# Substitutions in a nanobody against an Ancylobacter excisionase family protein

The target was an excisionase family DNA binding protein from Ancylobacter, possibly a single domain of it.

Target sequence: MRKSPDRIDTETLAYDVNDAMRVLSIGRNKLYDEITAGRLDARKVGRRTVIPRAAIEAWLSNLPRVASTAA

The modelled site combined hydrophobic and charged residues on the target's helices with neighbouring loops, including one near the C-terminus. The binder was a 122-residue nanobody (VHH) that faced this surface with its three binding loops, CDR1 to CDR3.

Starting design: QVQLQESGGGLVQPGGSLRLSCSASGSISSFIIVGWYRQALGKQRELVANIFLDQSPSYIDSVKGRFTISRDNAKNMVYLQMNSLKPEDTAVYFCNAISLSGDADVRVAQYWGQGTQVTVSS

Here is the predicted structure of the unmutated complex.
């Protein structure tokens, strides 16, 4: 079954900056702050910045947490 | 506070199908990742599938091709369609949601449902 053009039925392995901003719902400045600080492991492919899905997941696991809530 | 409520678990024979649902008390469009974990008796909770805000899913190898995760942001629902179920899929399934909070000092907020039992037995 063919997936729609606007829907991803398979795993996206890497994101460019604009797509990472959208998927994480954060601003460009914050994204670059996290990259510059080394907390978000972005890679350079030539002059392009590419953020692997695994880097996003590792970044999330290392961020400070809000106190866990059962509610 | 956000509350997650799972439904759709039950008893099914091998080869059968179930659809799990997770409803949120708030808008799920604020969750950058929603997903499903499972915990079988005597085992650690493991990721099954998650889906990013852009609808990009990820699955563990053992469920690829059999399970489909989806999120309906308008209805505040997350779904896990489970086809071709095997006894090894027997577990309590937990809905999970992740949001980011804070502007200058970003933090992860993580929310869990109470779980729904899925039992696959002959």
């Amino acid at each position: 079954m063919r997936k729609s053009p606007d829907r991803i039925d398979t795993e996206t392995l890497a994101y460019d900056v604009n797509d990472a901003m959208r998927v994480l719902s954060i601003g460009r400045n914050k994204l670059y702050d996290e990259i510059t600080a080394g907390r978000l492991d972005a890679r350079k492919v030539g002059r392009r910045t590419v953020i692997p899905r695994a880097a996003i997941e590792a970044w999330l696991s290392n961020l400070p947490r809000v106190a866990s809530t059962a509610a | 506070q956000v509350q997650l409520q799972e439904s759709g678990g039950g008893l099914v024979q091998p080869g059968g199908s179930l659809r799990l649902s997770c409803s949120a008390s708030g808008s799920i469009s604020s969750f950058i990742i929603v997903g499903w974990y499972r915990q079988a008796l005597g085992k650690q909770r493991e990721l099954v599938a998650n889906i990013f805000l852009d609808q990009s899913p990820s699955y563990i190898d053992s469920v690829k091709g059999r399970f489909t995760i989806s999120r309906d942001n308008a209805k505040n629902m997350v779904y896990l369609q489970m086809n071709s179920l095997k006894p090894e899929d027997t577990a309590v399934y937990f809905c999970n949601a992740i949001s980011l909070s804070g502007d200058a000092d970003v933090r992860v907020a993580q929310y869990w449902g109470q779980g729904t039992q899925v039992t696959v037995s002959s």

Residues are numbered sequentially along each chain, not by an antibody scheme. All structures and binding outcomes here were computed predictions, not measurements. Each variant was built on the reference, meaning the best design so far, which was initially the starting design.

## 1. P57->T

Binder P57, in CDR2, rested against target T10. Replacing it with threonine loosened the predicted grip on the target. The variant could not be placed confidently, so no contacts explained the loss, although proline's rigid ring may have helped shape the loop. The starting design remained the reference.

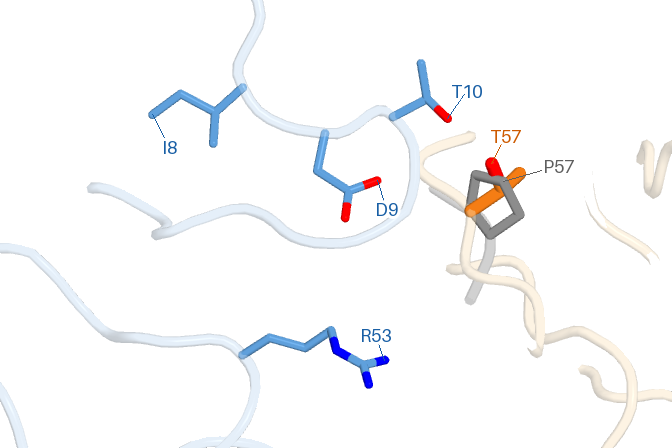
P57->T, with the old side chain gray, the new one orange and target I8, D9, T10 and R53 blue. Here and below, any dashes link polar atoms that lie close in one sampled model; the text goes by what most predictions agree on, which may be fewer bonds.

## 2. I32->V

In CDR1, binder I32 lay against target L24 and L60. Predicted binding after I32->V was on par with that of the reference, which was kept. The shorter valine reached only L24, while binder F52 gained contact with target E57, and binder L100 with target L60. These adjustments may have offset the missing methyl group.

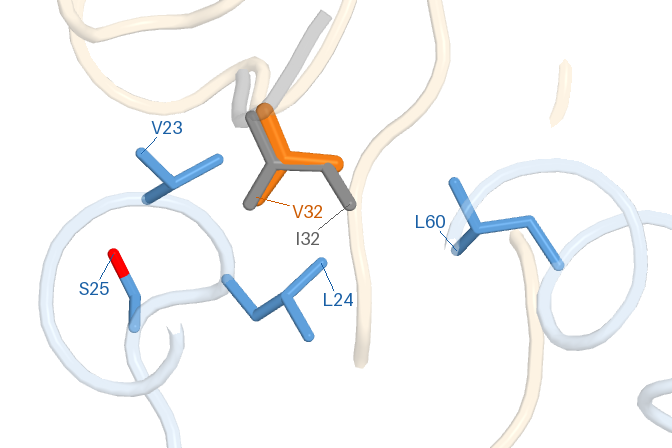
I32->V beside target V23, L24, S25 and L60.

## 3. L53->R

Binder L53, in CDR2, made a hydrophobic contact with target V23. Under L53->R, interaction with the target was predicted to be favoured, and this variant became the reference.

The arginine hydrogen-bonded to target S25 and to the backbone of target R22 and V23. Carbonyls at a helix end often lack partners, so a long, positively charged donor probably suited this spot better than leucine. The extra binder F52 and L100 contacts of variant 2 also appeared, but had brought no net gain there.

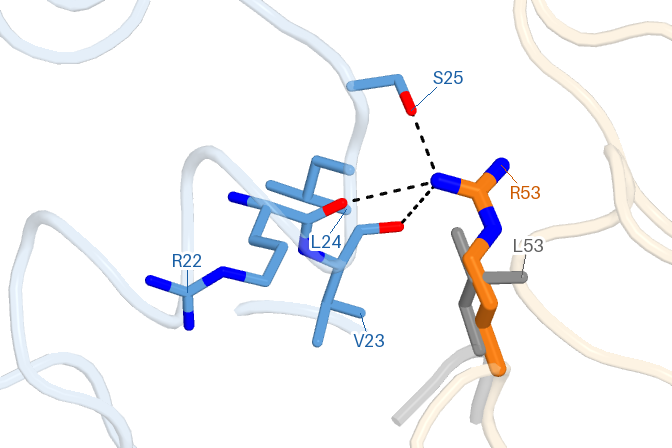
L53->R beside target R22, V23, L24 and S25.

## 4. I33->L + F52->Y

Binder I33, in CDR1, touched target L60, while binder F52, in CDR2, sat among target Y15, R53, I56 and E57. For the binder carrying both substitutions, modelled association was strongly disfavoured relative to the reference, and neither was kept. No reliable bound arrangement emerged. The added hydroxyl or leucine's different branching may have disturbed a close fit, but their effects could not be separated.

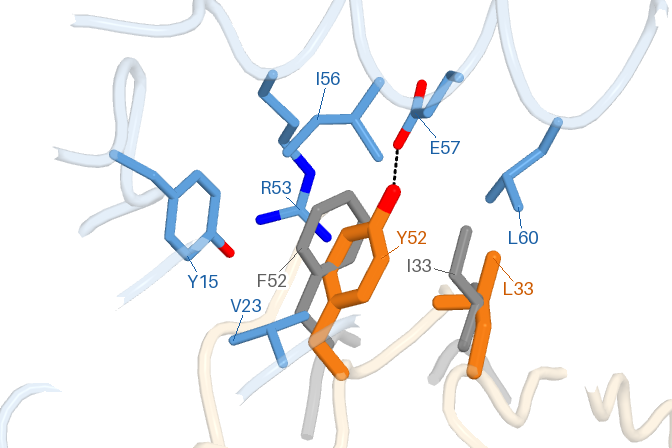
I33->L + F52->Y with target Y15, V23, R53, I56, E57 and L60.

## 5. L100->F

In CDR3, binder L100 leaned on target W59 and L60. The L100->F variant's affinity was estimated to be far lower than that of the reference, so leucine stayed. The complex was too uncertain for contacts to be read. Since both residues are hydrophobic, the ring's bulk or flat shape was the likelier problem.

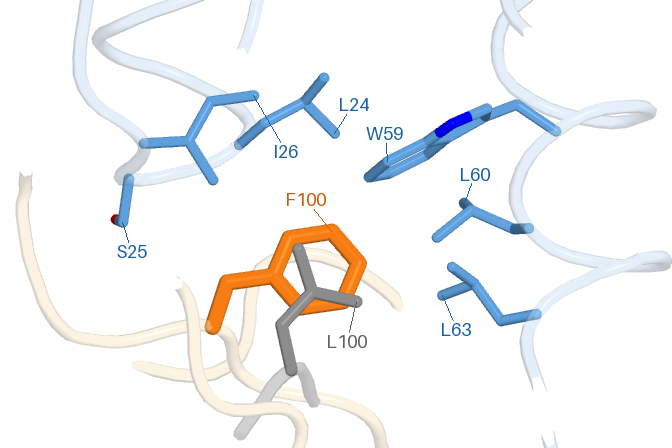
L100->F near target L24, I26, W59, L60 and L63.

## 6. P57->N + D103->Q

Binder P57 touched target T10, whereas binder D103, in CDR3, had no consistent partner. With both altered, the predicted grip was greatly loosened, and the pair was dropped. No dependable binding geometry was obtained. Losing proline had already hurt in variant 1, but a contribution from D103->Q could not be excluded.

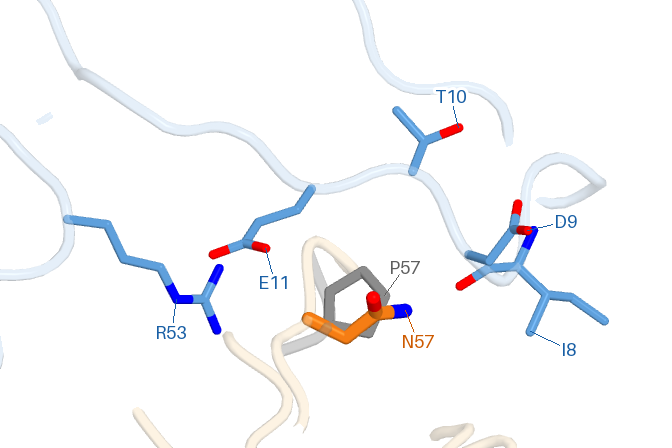
P57->N, with the variant laid onto the earlier design's pose, near target I8, D9, T10, E11 and R53.

## 7. D54->L + P57->N

Binder D54, in CDR2, hydrogen-bonded to target Y15 and lay against target Y15 and V23; binder P57 touched target T10. Computed binding after these substitutions was worse than that of the reference, which stood.

The leucine met target D19 and V23 but could not keep the hydrogen bond, and the asparagine only grazed target R53. Binder S56 lost its bond to the target T12 backbone. A new salt bridge from binder K64 to target E11, and contact between binder L100 and target L24, apparently did not compensate.

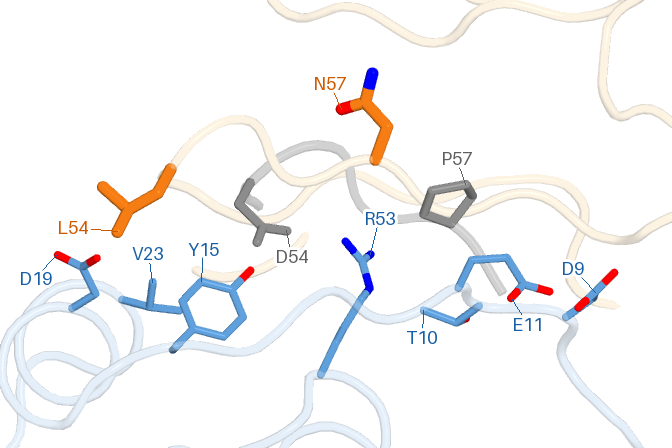
D54->L + P57->N with target T10, Y15, D19, V23 and R53.

## 8. R53->K + Y111->Q

Binder R53 bonded to target S25 and the backbone of target R22 and V23; binder Y111, in CDR3, had no lasting contact. Under this variant, the predicted interaction was essentially unaffected, and the reference was retained. Lysine lost the R22 bond but kept the others and settled against V23, while glutamine remained unengaged. This suggested that either long cationic donor could serve at binder position 53.

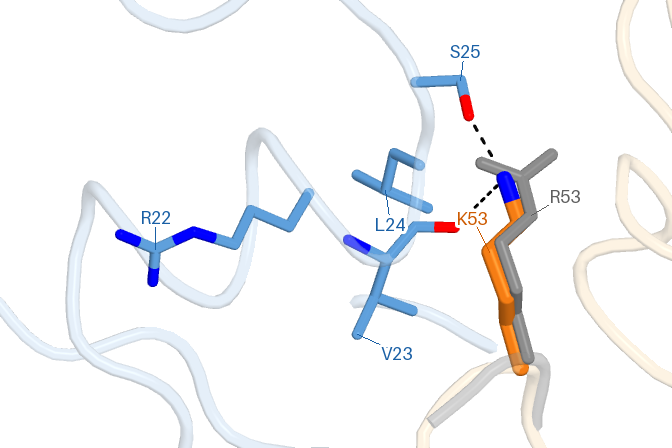
Binder R53->K beside target R22, V23, L24 and S25.

## 9. N50->F

Binder N50, in CDR2, hydrogen-bonded to target R53 and E57. With N50->F, predicted association was heavily disfavoured relative to the reference, so asparagine stayed. The variant had no trustworthy placement. Phenylalanine cannot form those bonds and probably crowded the charged pair.

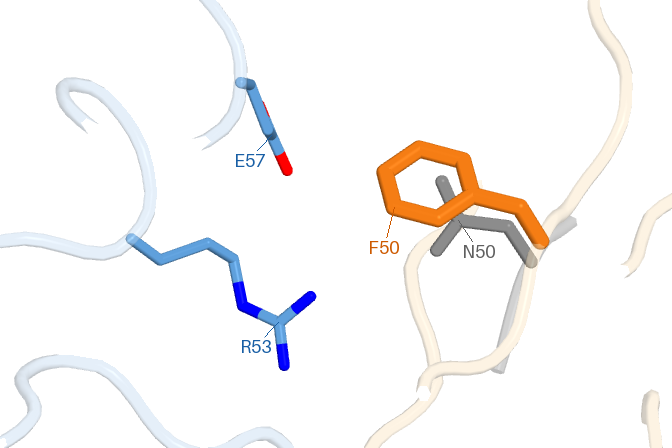
N50->F facing target R53 and E57.

## 10. Q110->E

In CDR3, binder Q110 only brushed target R65, S68 and T69. The Q110->E variant's affinity was estimated to be higher than that of the reference, and it was carried forward. Glutamate formed a salt bridge with target R65. Because glutamine and glutamate are nearly the same size, the gain probably came from complementary charge.

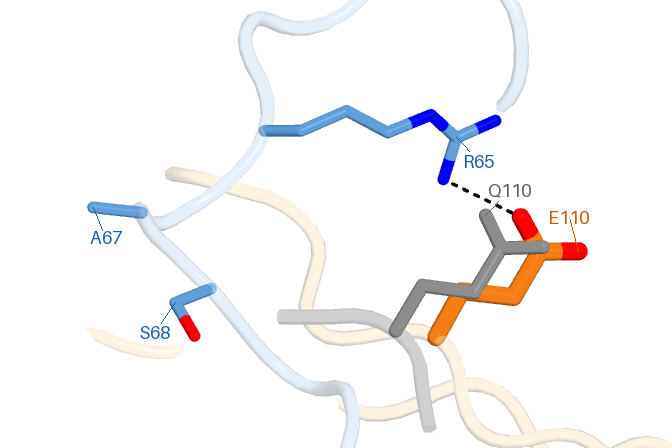
Q110->E near target R65, A67 and S68.

## 11. P57->T

In the current reference, binder P57 made only glancing contact with target R53. Changing it to threonine loosened the predicted grip here too, and proline was kept. Threonine lightly touched target T12 and R53. Such marginal contacts did not explain the loss, which again suggested a role for proline in loop shape.

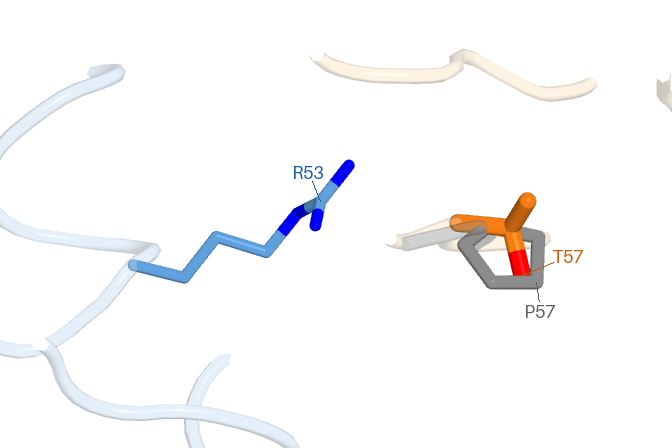
P57->T next to target R53.

## 12. S58->I + A109->T

Binder S58, in CDR2, lay against target R53, and binder A109, in CDR3, skimmed target V66. Modelled binding after the substitutions was worse than that of the reference, and both were discarded.

Isoleucine contacted target E11 and R53, threonine stayed at the edge of target V66, and binder F52 exchanged target E57 for V23. A hydrophobic branch between charged residues may have been costly, though neither substitution was tested alone.

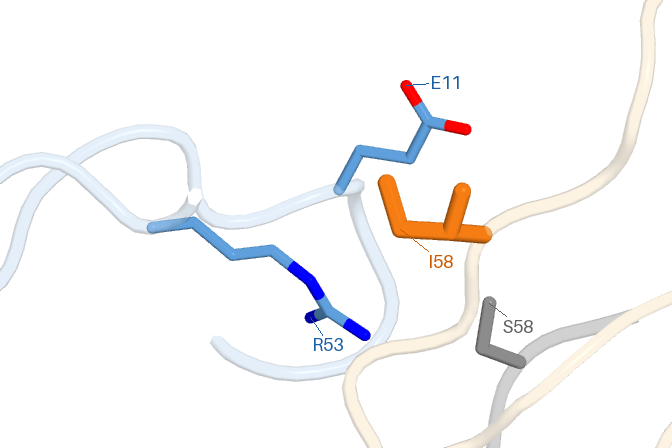
S58->I with target E11 and R53.

## 13. I51->D + F52->L

In CDR2, binder I51 just reached target R53, while binder F52 contacted target Y15, R53, I56 and E57. Under this variant, interaction was predicted to be disfavoured, leaving the reference unchanged.

The aspartate formed no salt bridge with target R53. Leucine touched target Y15, V23 and R53 but missed I56 and E57. Binder D54 traded target Y15 for a salt bridge with target R22, binder Q55 met target Y15 and V23, and binder R53 lost its bond to the target V23 backbone. Either substitution could have shifted the loop.

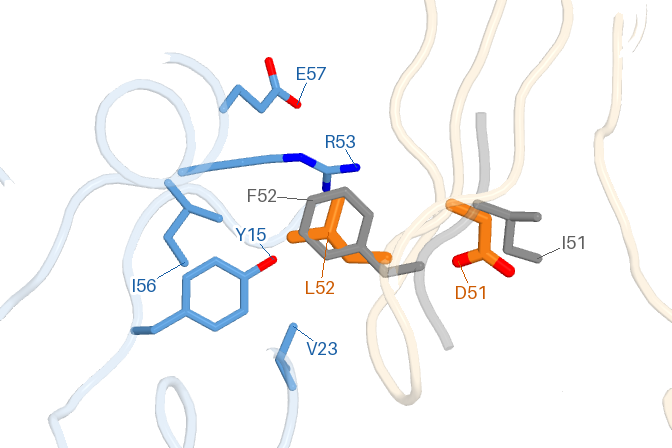
I51->D + F52->L among target Y15, V23, R53, I56 and E57.

## 14. N50->H + S101->W

Binder N50 bonded to target R53 and E57, and binder S101, in CDR3, grazed target V66. For the binder carrying both substitutions, computed association was disfavoured relative to the reference, and neither was adopted.

Tryptophan made fuller contact with V66 and binder F52 gained target V23, but histidine only brushed the charged pair. Together with variant 9, this suggested that asparagine's compact hydrogen-bonding geometry was hard to replace with a ring.

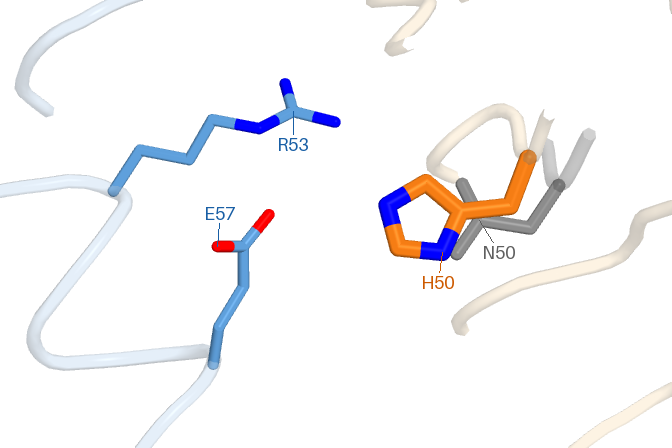
N50->H facing target R53 and E57.

## 15. I98->L + V106->L

In CDR3, binder I98 had no persistent target contact, and binder V106 touched target K30. This variant's affinity was estimated to be higher than that of the reference, which it replaced.

Binder L98 now reached target L60, and binder L106 spanned target K30, E34, W59 and L63. Leucine branches farther from the backbone than either original residue, which probably improved coverage of this largely hydrophobic patch. Neither substitution could be credited alone.

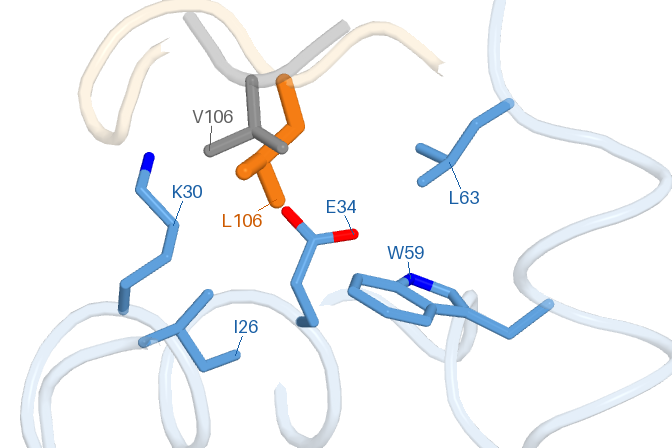
V106->L with target I26, K30, E34, W59 and L63.

## 16. S56->F + S58->E

In CDR2, binder S56 hydrogen-bonded to target T12 and R53, while binder S58 bonded to target E11 and lay against target E11 and R53. Replacing both serines loosened the predicted grip, so they were retained.

Phenylalanine touched target L13 and kept the backbone bond to target R53, but lost serine's side-chain bonds. Glutamate formed a salt bridge with target R53 yet sat near the like charge of target E57. Lost bonds and repulsion plausibly outweighed the gains.

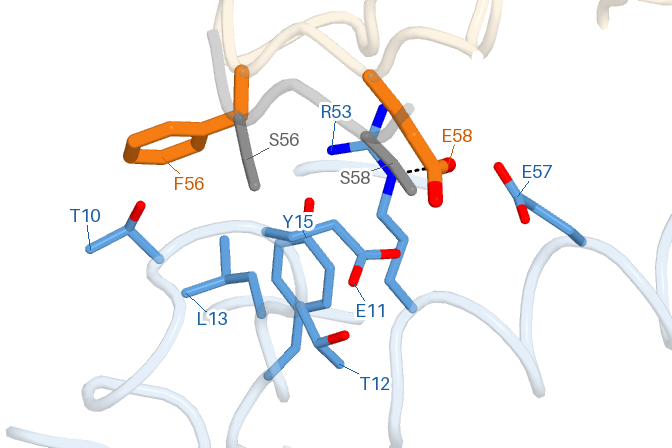
S56->F + S58->E near target E11, T12, L13, R53 and E57.

## 17. Q55->N

Binder Q55, in CDR2, had no regular partner on the target. Predicted binding after Q55->N was on par with that of the reference, which was kept. Asparagine faintly touched target D9, and binder S58 lost its packing against target E11. The length of this amide seemed to matter little.

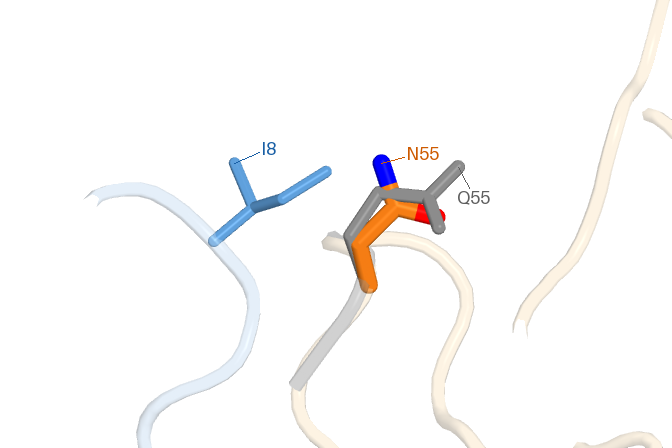
Q55->N near target I8.

## 18. P57->Y + D103->W

Binder P57 lightly touched target T10, E11 and R53, and binder D103 grazed target K30. Under this variant, the modelled interaction was disfavoured, and it was not carried forward.

The aromatic rings merely brushed target R53 and K30, respectively. Binder S56 lost its bond to the target T12 backbone, and binder S58 lost hold of target E11. This fitted the idea that proline positioned the flanking serines, although D103->W was not isolated.

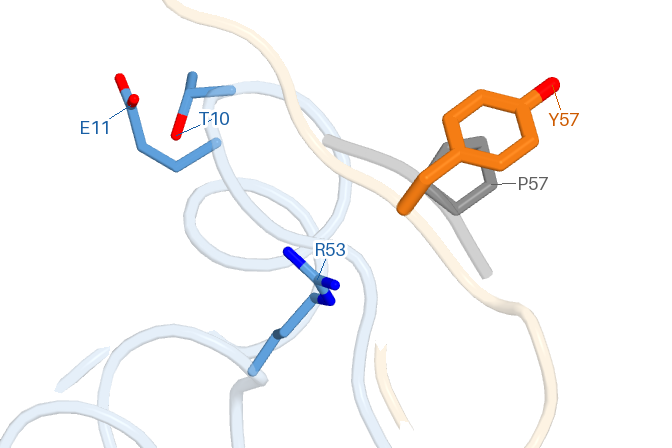
P57->Y beside target T10, E11 and R53.

## The final design and what the predictions favoured

The best design was variant 15, carrying L53->R + I98->L + V106->L + Q110->E. It was predicted to bind far better than the start, with moderate confidence in its modelled interface.

Final sequence: QVQLQESGGGLVQPGGSLRLSCSASGSISSFIIVGWYRQALGKQRELVANIFRDQSPSYIDSVKGRFTISRDNAKNMVYLQMNSLKPEDTAVYFCNALSLSGDADLRVAEYWGQGTQVTVSS

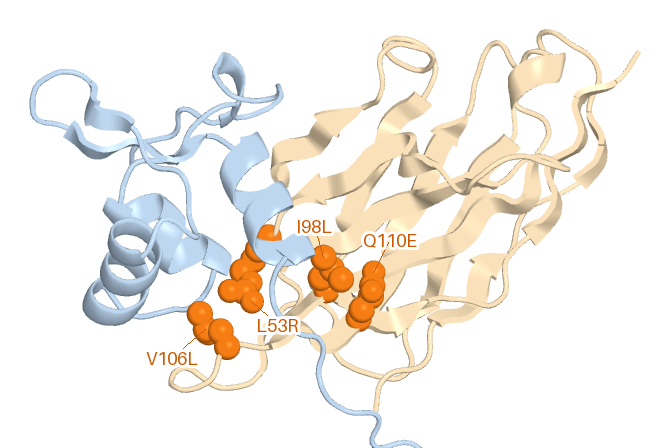
The final complex, with the target pale blue, the binder pale orange and side chains that differ from the start as orange spheres.

In CDR2, the predictions favoured a long cationic donor at binder position 53, facing the helix end at target R22 to S25. They also favoured keeping the binder's small polar N50, D54, S56 and S58 around aromatic F52, although of these only N50 was changed alone. Every variant that replaced binder P57 fared worse in the models.

Over target L24, W59, L60 and L63, the predictions favoured aliphatic side chains, supplied by binder I32, I33, L98, L100 and L106. Binder R107 and V108, never varied, followed target P64 to V66 with hydrogen bonds to its backbone, and an acid at binder position 110 complemented target R65.

The predictions argued against phenylalanine at binder positions 50 and 100 and, less directly, against trading CDR2's hydrogen bonds for hydrophobic bulk or placing an acid beside target E57.